# Computed interface changes in a nanobody against a UPF0033 domain-containing protein

## Target, site and starting design

The target was a UPF0033 domain-containing protein, and the sequence used may be a single domain of it.

Target sequence: MEDYEITETLDVTGQNCPMPVVKTKQAVDELDAGAVLEVLATDPGSVSDLGGWAETTDGVELLDQDADEADGRYTHYVRKTE

The binder was a nanobody, a single antibody domain that contacts its target mainly through three loops, CDR1 to CDR3.

Starting nanobody sequence: QVQLVESGGGLVQAGGSLRLSCAVSGRADRILFLGWFRQAPGKEREFVATILVADERLLYADSVKGRFTISRDTAKNMVFLQMNSLKIEDTALYYCAVLAFYYDEDSGRNLSDIYWGQGTQVTVSS

Folding the sequences together gives this model.
């Protein structure tokens, strides 16, 4: 189990695609290198959208995604690496 | 690197229709979404409609469902917003937006950015 300290939490619950990606990108741009953003979402599309965005964009790393399908809750952990 | 130019705004009576156009130019390696957003004076910019490019899903804000239709002409690099049954609440500056990926040769990195147009004003009168 990797330990990391969450620097900031972004709440995008109740927002549908494309807003989780838009807001996550904007929030990460304002963070310092090494920071970890916790993203709270309710859109199941956020899993593939944030995953694809992070995989394609250098300078960010998706550390983990926690999907609670039964409650419709998704949590994403994104590190700004540069 | 990507430039967006909106047109088609104007003054219209409630119940009327307008069609907005967005010309997309410049170089982008891959586009995640193309969409329309709007901002009324004193309010935050809000989502209106988008096309998710990879699977061509069309998404709408609840406030415009059934009245607005987004479409795209890929050959002409155009995206459109057909606005029907306009309400006074639809009055806003309408922006076209694109989230695109690009390769930055100077850093050797794949980056992403959100590109916004200058906006086109839509005013709905009673």
């Amino acid at each position: 189990m990797e330990d990391y300290e969450i620097t900031e939490t972004l709440d995008v619950t109740g927002q549908n695609c494309p807003m989780p990606v838009v807001k996550t990108k904007q929030a990460v741009d304002e963070l310092d290198a090494g920071a970890v953003l916790e993203v709270l979402a309710t859109d199941p599309g956020s899993v593939s959208d944030l995953g694809g965005w992070a995989e394609t964009t250098d300078g960010v790393e998706l550390l983990d995604q926690d999907a609670d399908e039964a409650d419709g809750r998704y949590t994403h952990y994104v590190r700004k690496t540069e | 690197q990507v430039q967006l130019v909106e047109s088609g705004g104007g003054l219209v009576q409630a119940g009327g229709s307008l069609r907005l156009s967005c010309a997309v130019s410049g170089r982008a390696d891959r586009i995640l979404f193309l969409g329309w957003f709007r901002q009324a004076p004193g309010k935050e910019r809000e989502f209106v409609a988008t096309i998710l490019v990879a699977d061509e899903r069309l998404l709408y804000a609840d406030s415009v469902k059934g009245r607005f239709t987004i479409s795209r002409d890929t050959a002409k690099n155009m995206v459109f917003l057909q606005m029907n049954s306009l309400k006074i609440e639809d009055t806003a500056l309408y922006y076209c937006a694109v989230l695109a990926f690009y390769y930055d040769e100077d850093s050797g990195r794949n980056l992403s950015d959100i590109y916004w147009g200058q906006g086109t004003q839509v005013t709905v009168s009673s």

Residues of both chains are numbered sequentially along the sequences shown, not by an antibody scheme.

The target site combined helical and loop residues. Its helices contributed Met19, Val21, Val22, Lys25, Gln26, Asp29, Asp49, Trp53 and Thr56; its loops contributed Cys17, Pro18, Thr57, Asp58, Gly59 and Glu82. The surface was therefore partly greasy and partly charged.

In the starting design, binder residues Phe33, Phe37, Phe47, Thr50, Leu52 and Leu59 covered the area around target Cys17, Pro18, Met19 and Val22. The binder's CDR3 reached target Lys25, Trp53 and the loop at Asp58. All structures and outcomes reported here were computed, and no effect has been checked in the laboratory.

Each mutant was compared with the working design, meaning the best one so far.

## 1. Phe33Glu

The Phe33Glu substitution, in the binder's CDR1, ranked lower than the starting design, which remained the working design. Phe33 had packed against target Pro18 and Val22. The model gave no reliable placement for the mutant, so its new contacts cannot be read. A likely reason is that a charged side chain suits these nonpolar neighbors poorly.

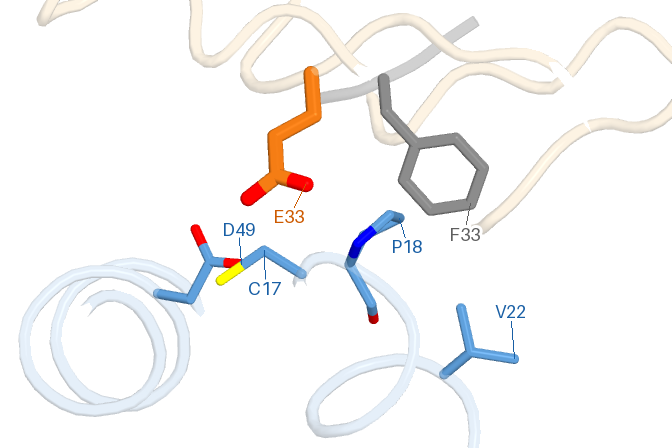
Close-up of Phe33Glu with target residues Cys17, Pro18, Val22 and Asp49 (old side chain gray, new one orange, target blue). In every panel, a dashed line is a polar contact in that particular model; the text counts only contacts that most of the models share.

## 2. Leu32Met

The Leu32Met substitution, next door in CDR1, ranked higher than the starting design and became the working design. Leu32 had made only marginal contact with target Val21, whereas Met32 packed against both Val21 and Asp49. The longer, flexible methionine side chain probably reached the helices more fully.

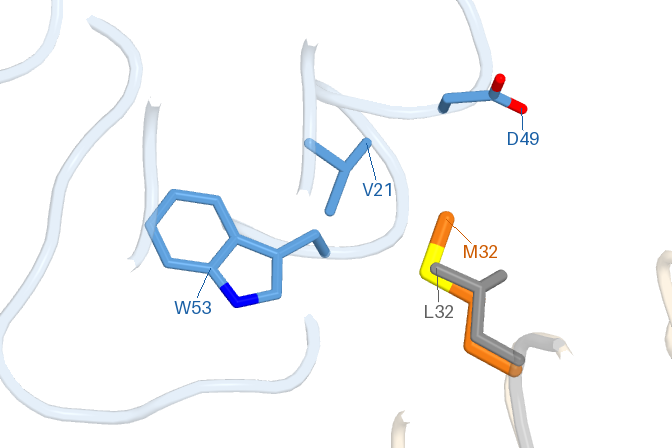
Close-up of Leu32Met with target residues Val21, Asp49 and Trp53.

## 3. Leu111His

With the Leu111His substitution in CDR3, predicted affinity stayed about level, and the working design was kept. Leu111 had lightly touched target Thr57 and Asp58; His111 touched only Thr57, again lightly. The neighboring binder residue Ser112 gained packing against Thr57. With so little contact at stake on either side, a small effect is unsurprising.

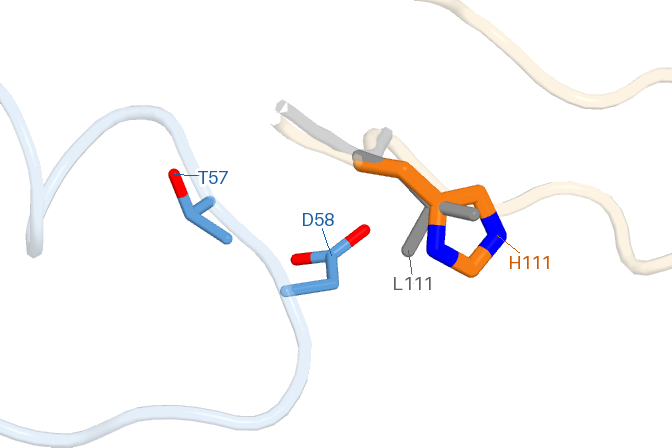
Close-up of Leu111His with target residues Thr57 and Asp58.

## 4. Met32Ile

The Met32Ile substitution returned to the CDR1 position changed earlier, and the mutant ranked far lower; Met32 was retained. Its packing against target Val21 and Asp49 disappeared, and Ile32 made no stable contact with the target. Isoleucine is also nonpolar, but it is shorter and branched, so reach probably mattered here as well as greasiness.

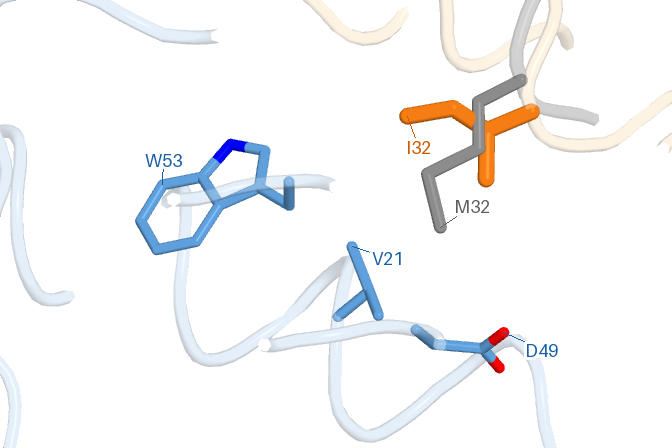
Close-up of Met32Ile with target residues Val21, Asp49 and Trp53.

## 5. Ser112Asp

Predicted affinity rose with the Ser112Asp substitution in CDR3, and this mutant became the working design. Ser112 had hydrogen-bonded to target Trp53 and Thr57, while its backbone bonded to Lys25. Asp112 kept those bonds, packed against all three residues and added a salt bridge with Lys25. The binder's Asp113 lost its own salt bridge with Lys25, while Met32 gained packing on Trp53 and Phe101 on Thr57. The new negative charge opposite a lysine plausibly accounts for the gain.

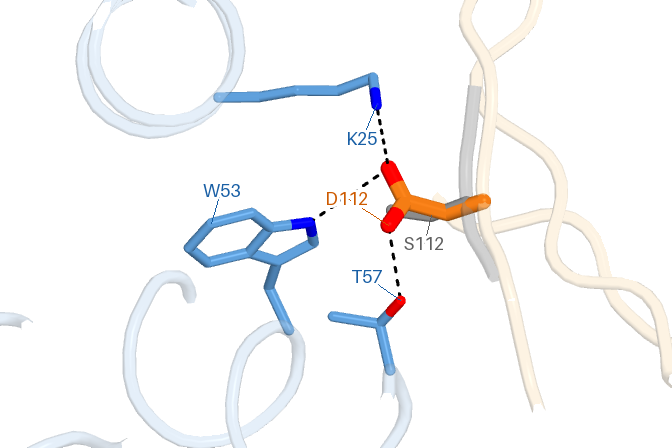
Close-up of Ser112Asp with target residues Lys25, Trp53 and Thr57.

## 6. Phe101Gln

The Phe101Gln substitution in CDR3 ranked far lower than the working design, which was unchanged. Phe101 had packed against target Trp53, Thr56 and Thr57. No dependable pose emerged for the glutamine mutant, so what replaced those contacts is unknown. Losing a large aromatic surface beside a tryptophan is a reasonable explanation.

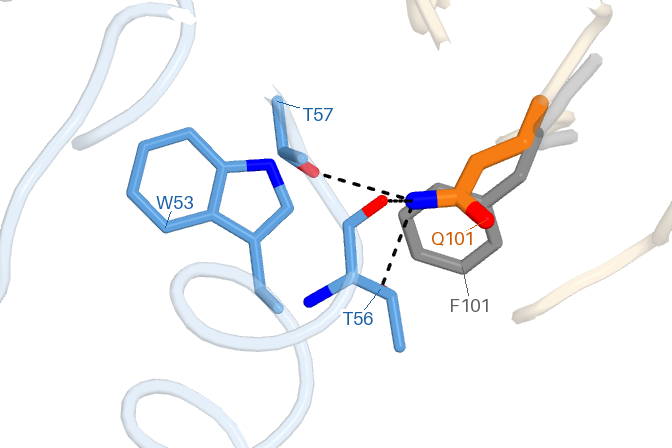
Close-up of Phe101Gln with target residues Trp53, Thr56 and Thr57.

## 7. Arg109Phe

For the Arg109Phe substitution, also in CDR3, predicted affinity fell sharply, and Arg109 stayed. The arginine had packed against target Asp58 and Glu82 and formed a salt bridge with Glu82. The mutant's pose was too uncertain to interpret. The fall may reflect the loss of a positive charge beside two acidic residues.

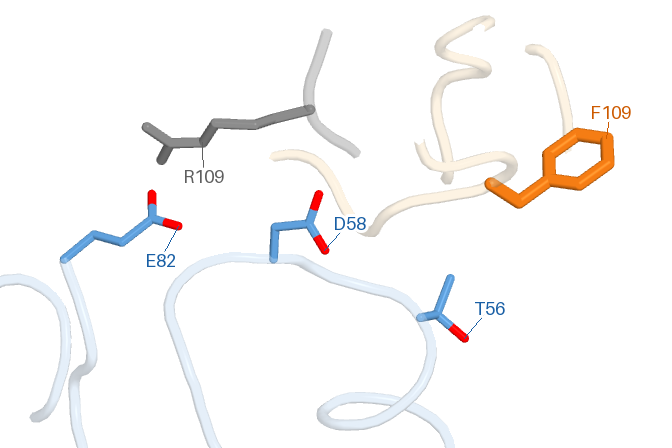
Close-up of Arg109Phe, with the mutant laid onto the earlier design's pose, and target residues Thr56, Asp58 and Glu82.

## 8. Asp112Leu

The Asp112Leu substitution placed a nonpolar residue at the CDR3 position previously changed from serine. The mutant ranked far lower, and Asp112 was kept. Leu112 still packed against target Lys25 and Trp53, but the salt bridge and hydrogen bonds were gone, as was contact with Thr57. Elsewhere, Met32 lost its packing on Val21 and Trp53, and Phe47 lost Met19, although Phe37 gained Pro18. Packing alone apparently could not replace the charged and polar interactions.

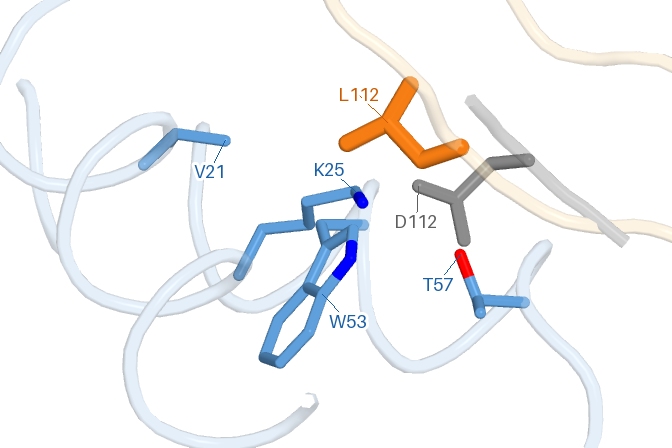
Close-up of Asp112Leu with target residues Val21, Lys25, Trp53 and Thr57.

## 9. Asn110Arg

The Asn110Arg substitution in CDR3 ranked higher, and the mutant became the working design. Asn110 had bonded to target Asp58 through its backbone. Arg110 preserved that backbone pairing, and its side chain added packing against Thr56. The neighboring binder residue Arg109 also gained hydrogen bonds to the backbone of Asp58 and to Thr81. The larger side chain probably helped by covering more of the target while leaving the backbone bonds intact.

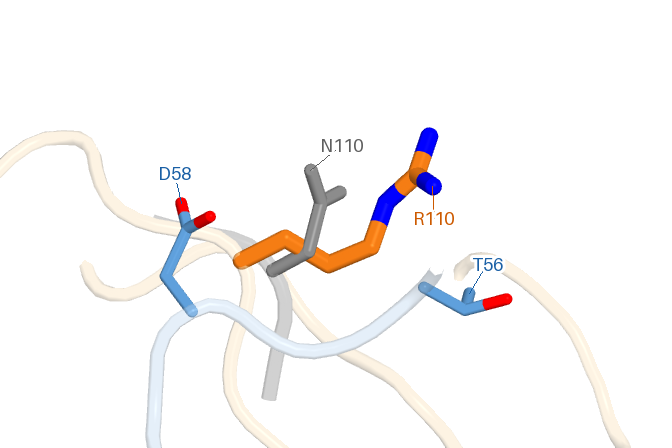
Close-up of Asn110Arg with target residues Thr56 and Asp58.

## 10. Leu59Phe/Arg109Lys

The double mutant Leu59Phe/Arg109Lys, altered in CDR2 and CDR3, had higher predicted affinity and became the working design. Phe59 packed against target Cys17, as Leu59 had. Lys109 kept its packing on Asp58 but lost contact with Glu82 and the hydrogen bonds to Thr81 and the Asp58 backbone. The listed contacts do not explain the rise, and the two effects cannot be separated.

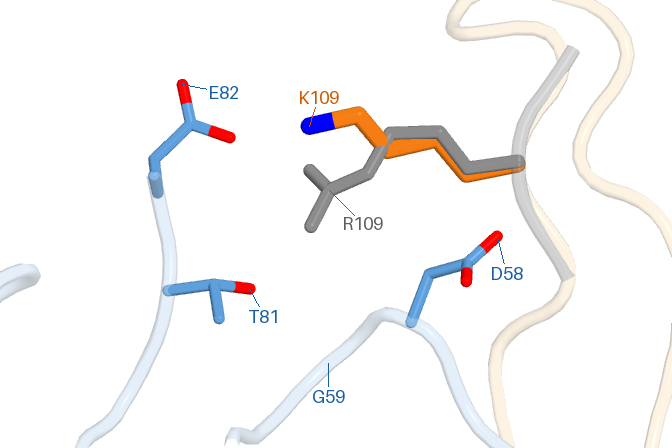
Close-up of the Arg109Lys change with target residues Asp58, Gly59, Thr81 and Glu82.

## 11. Arg30Lys

The Arg30Lys substitution in CDR1 left the ranking essentially where it was, so the working design stood. Arg30 had packed against target Thr56, which Lys30 only grazed. Both side chains are long and positively charged, which may be why the exchange made little difference.

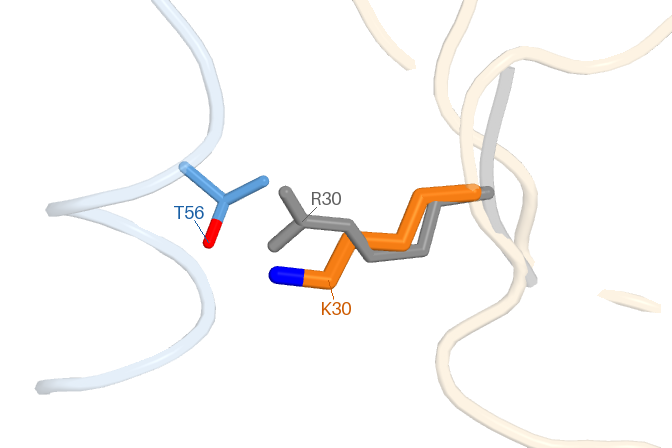
Close-up of Arg30Lys with target residue Thr56.

## 12. Asp112Glu

The Asp112Glu substitution in CDR3 kept the negative charge but lengthened the side chain. Predicted affinity fell by a large margin, and Asp112 was retained. Glu112 still held its salt bridge and backbone bond with target Lys25 and its hydrogen bond to Trp53. It lost Thr57, however, and sat near the target's Asp29, a like charge. Binder Leu99 also lost its packing on Trp53. The extra length probably fit this spot less well, so charge alone was not enough.

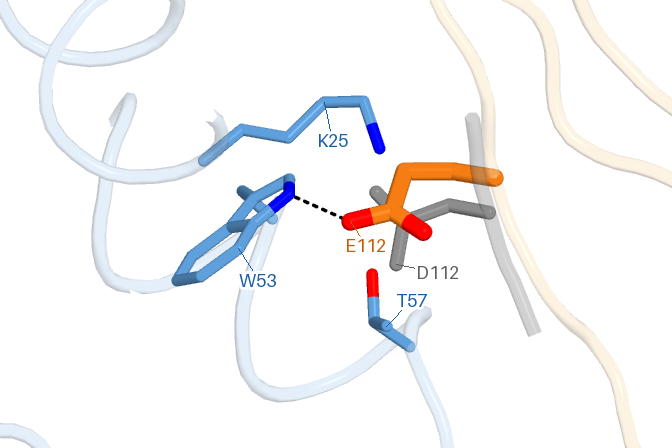
Close-up of Asp112Glu with target residues Lys25, Trp53 and Thr57.

## 13. Arg110His/Leu111Asn

The double mutant Arg110His/Leu111Asn, with adjacent changes in CDR3, ranked lower, and the working design was kept. His110 retained the backbone pairing with target Asp58 and added a backbone bond to Thr57, but lost Arg110's packing on Thr56. Asn111 grazed only Thr57, whereas Leu111 had also brushed Asp58 and Gly59. Lost side-chain coverage may have contributed, but neither substitution can be blamed separately.

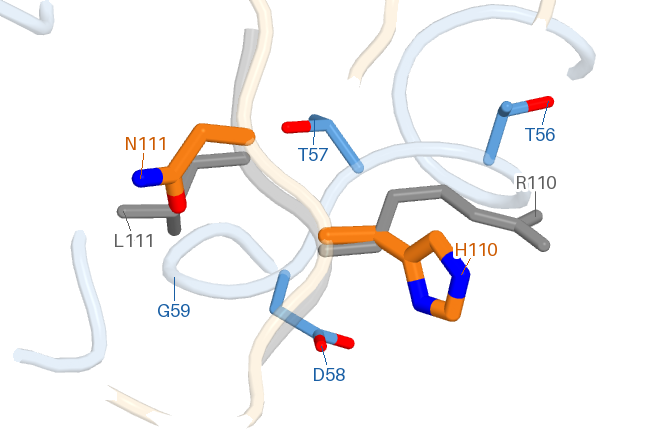
Close-up of Arg110His/Leu111Asn with target residues Thr56, Thr57, Asp58 and Gly59.

## 14. Ala54Ser

The Ala54Ser substitution in CDR2 produced no meaningful shift in predicted affinity, and the working design was unchanged. Neither residue made stable contact with the target. Leu52, nearby in the same loop, lost its packing on target Cys17, evidently without much consequence. A small change away from the interface would be expected to matter little.

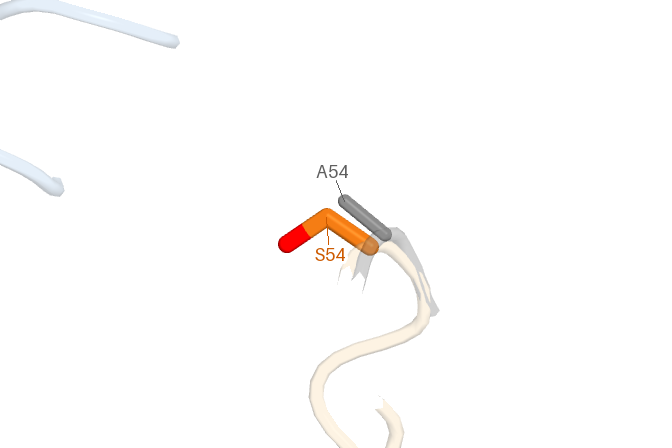
Close-up of Ala54Ser, where no target residue is close enough to be drawn.

## 15. Ile114Thr

The Ile114Thr substitution, late in CDR3, ranked far lower, and Ile114 was retained. The isoleucine had packed against target Val22 and Lys25; Thr114 lost Val22 and only skimmed Lys25. Binder Leu99 also lost Trp53, while Thr50 gained packing on Cys17 and Asp112 a backbone bond to Thr57. Threonine's smaller nonpolar surface is the likeliest cause.

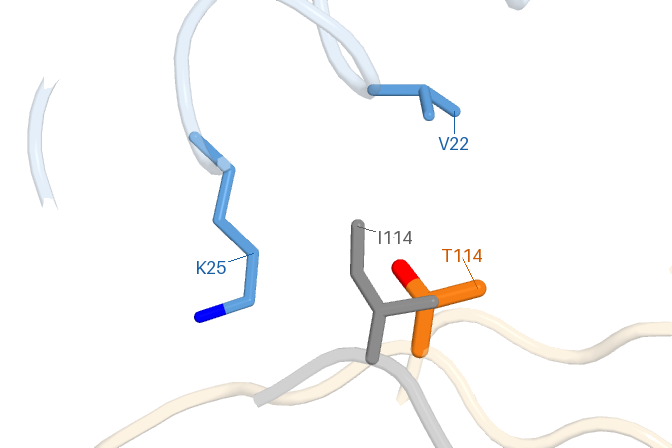
Close-up of Ile114Thr with target residues Val22 and Lys25.

## 16. Asp29Leu/Lys109Arg

The double mutant Asp29Leu/Lys109Arg changed the binder's own Asp29 in CDR1 and restored arginine in CDR3. It ranked lower, and the working design was kept. Neither residue at binder position 29 made stable contact with the target. Arg109 recovered packing on target Glu82 alongside Asp58, yet Leu99 lost Trp53. The contacts give no clear reason for the fall, and the two changes were not separated.

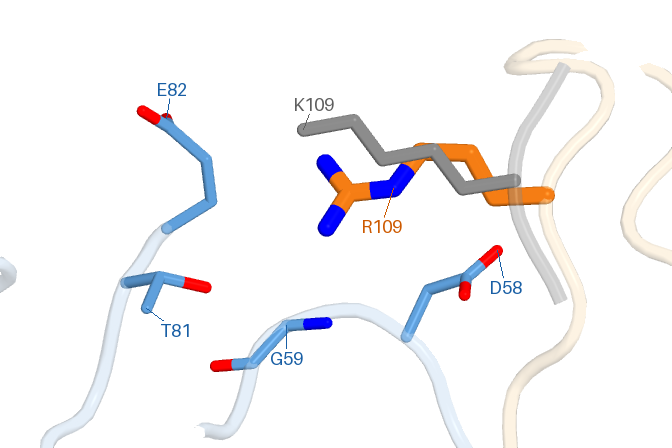
Close-up of the Lys109Arg change with target residues Asp58, Gly59, Thr81 and Glu82.

## 17. Asp112Leu in the later background

The Asp112Leu substitution was repeated in the updated working design, and the mutant again ranked far lower; Asp112 stayed. This time Leu112 kept the backbone bond to target Lys25 and packing on Lys25 and Trp53. The salt bridge, the hydrogen bonds to Trp53 and Thr57, and the packing on Thr57 were lost. The shared loss of charge and polar bonding probably explains both results.

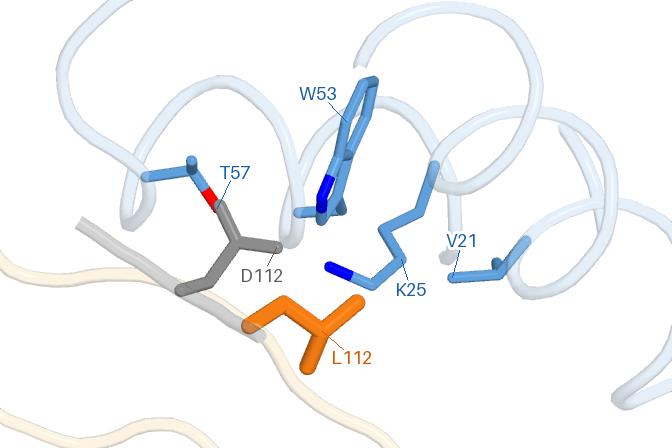
Close-up of Asp112Leu in the later background with target residues Val21, Lys25, Trp53 and Thr57.

## Best design

The best design overall was the Leu59Phe/Arg109Lys mutant, which also carried Leu32Met, Ser112Asp and Asn110Arg. It ranked far above the starting design, with a confidently predicted interface.

Best nanobody sequence: QVQLVESGGGLVQAGGSLRLSCAVSGRADRIMFLGWFRQAPGKEREFVATILVADERLFYADSVKGRFTISRDTAKNMVFLQMNSLKIEDTALYYCAVLAFYYDEDSGKRLDDIYWGQGTQVTVSS

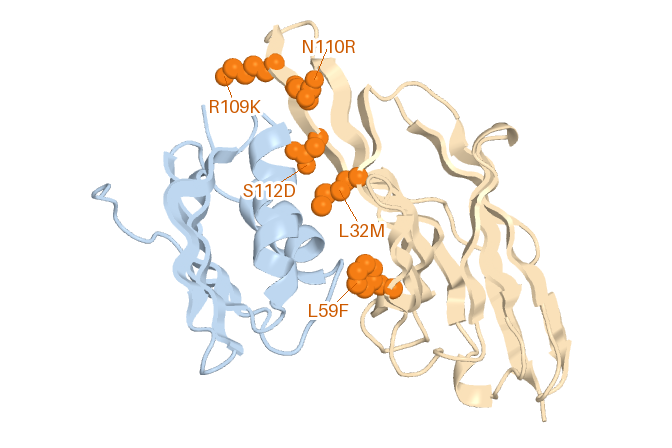
The whole complex, with the target in pale blue, the binder in pale orange, and side chains that differ from the start as orange spheres.

## What this target wants from a binder

The predictions favor a nonpolar base with well-placed charges around it. Near target Pro18 and Val22, they favor an aromatic residue at binder position 33 and a bulky nonpolar one at 114; glutamate and threonine, respectively, fared worse. At position 32, long, flexible methionine was preferred to leucine and isoleucine. Phenylalanine at 101 suited Trp53 and its threonine neighbors, where glutamine did not.

Position 112 was the most exacting. Aspartate, which engaged Lys25, Trp53 and Thr57 together, was favored over serine, leucine and glutamate, so both charge and length appear to count.

Near Asp58, arginine at 110 was favored over asparagine; histidine ranked lower only alongside another change. At 109 a positive charge seems preferable to phenylalanine, but the choice between lysine and arginine remains open, as does the value of phenylalanine at 59, because those changes came in pairs. Positions 30, 54 and 111 tolerated the single substitutions tried. Above all, the predictions advise against putting charge into the greasy patch, trimming the side chains that fill it, or removing the negative charge facing Lys25.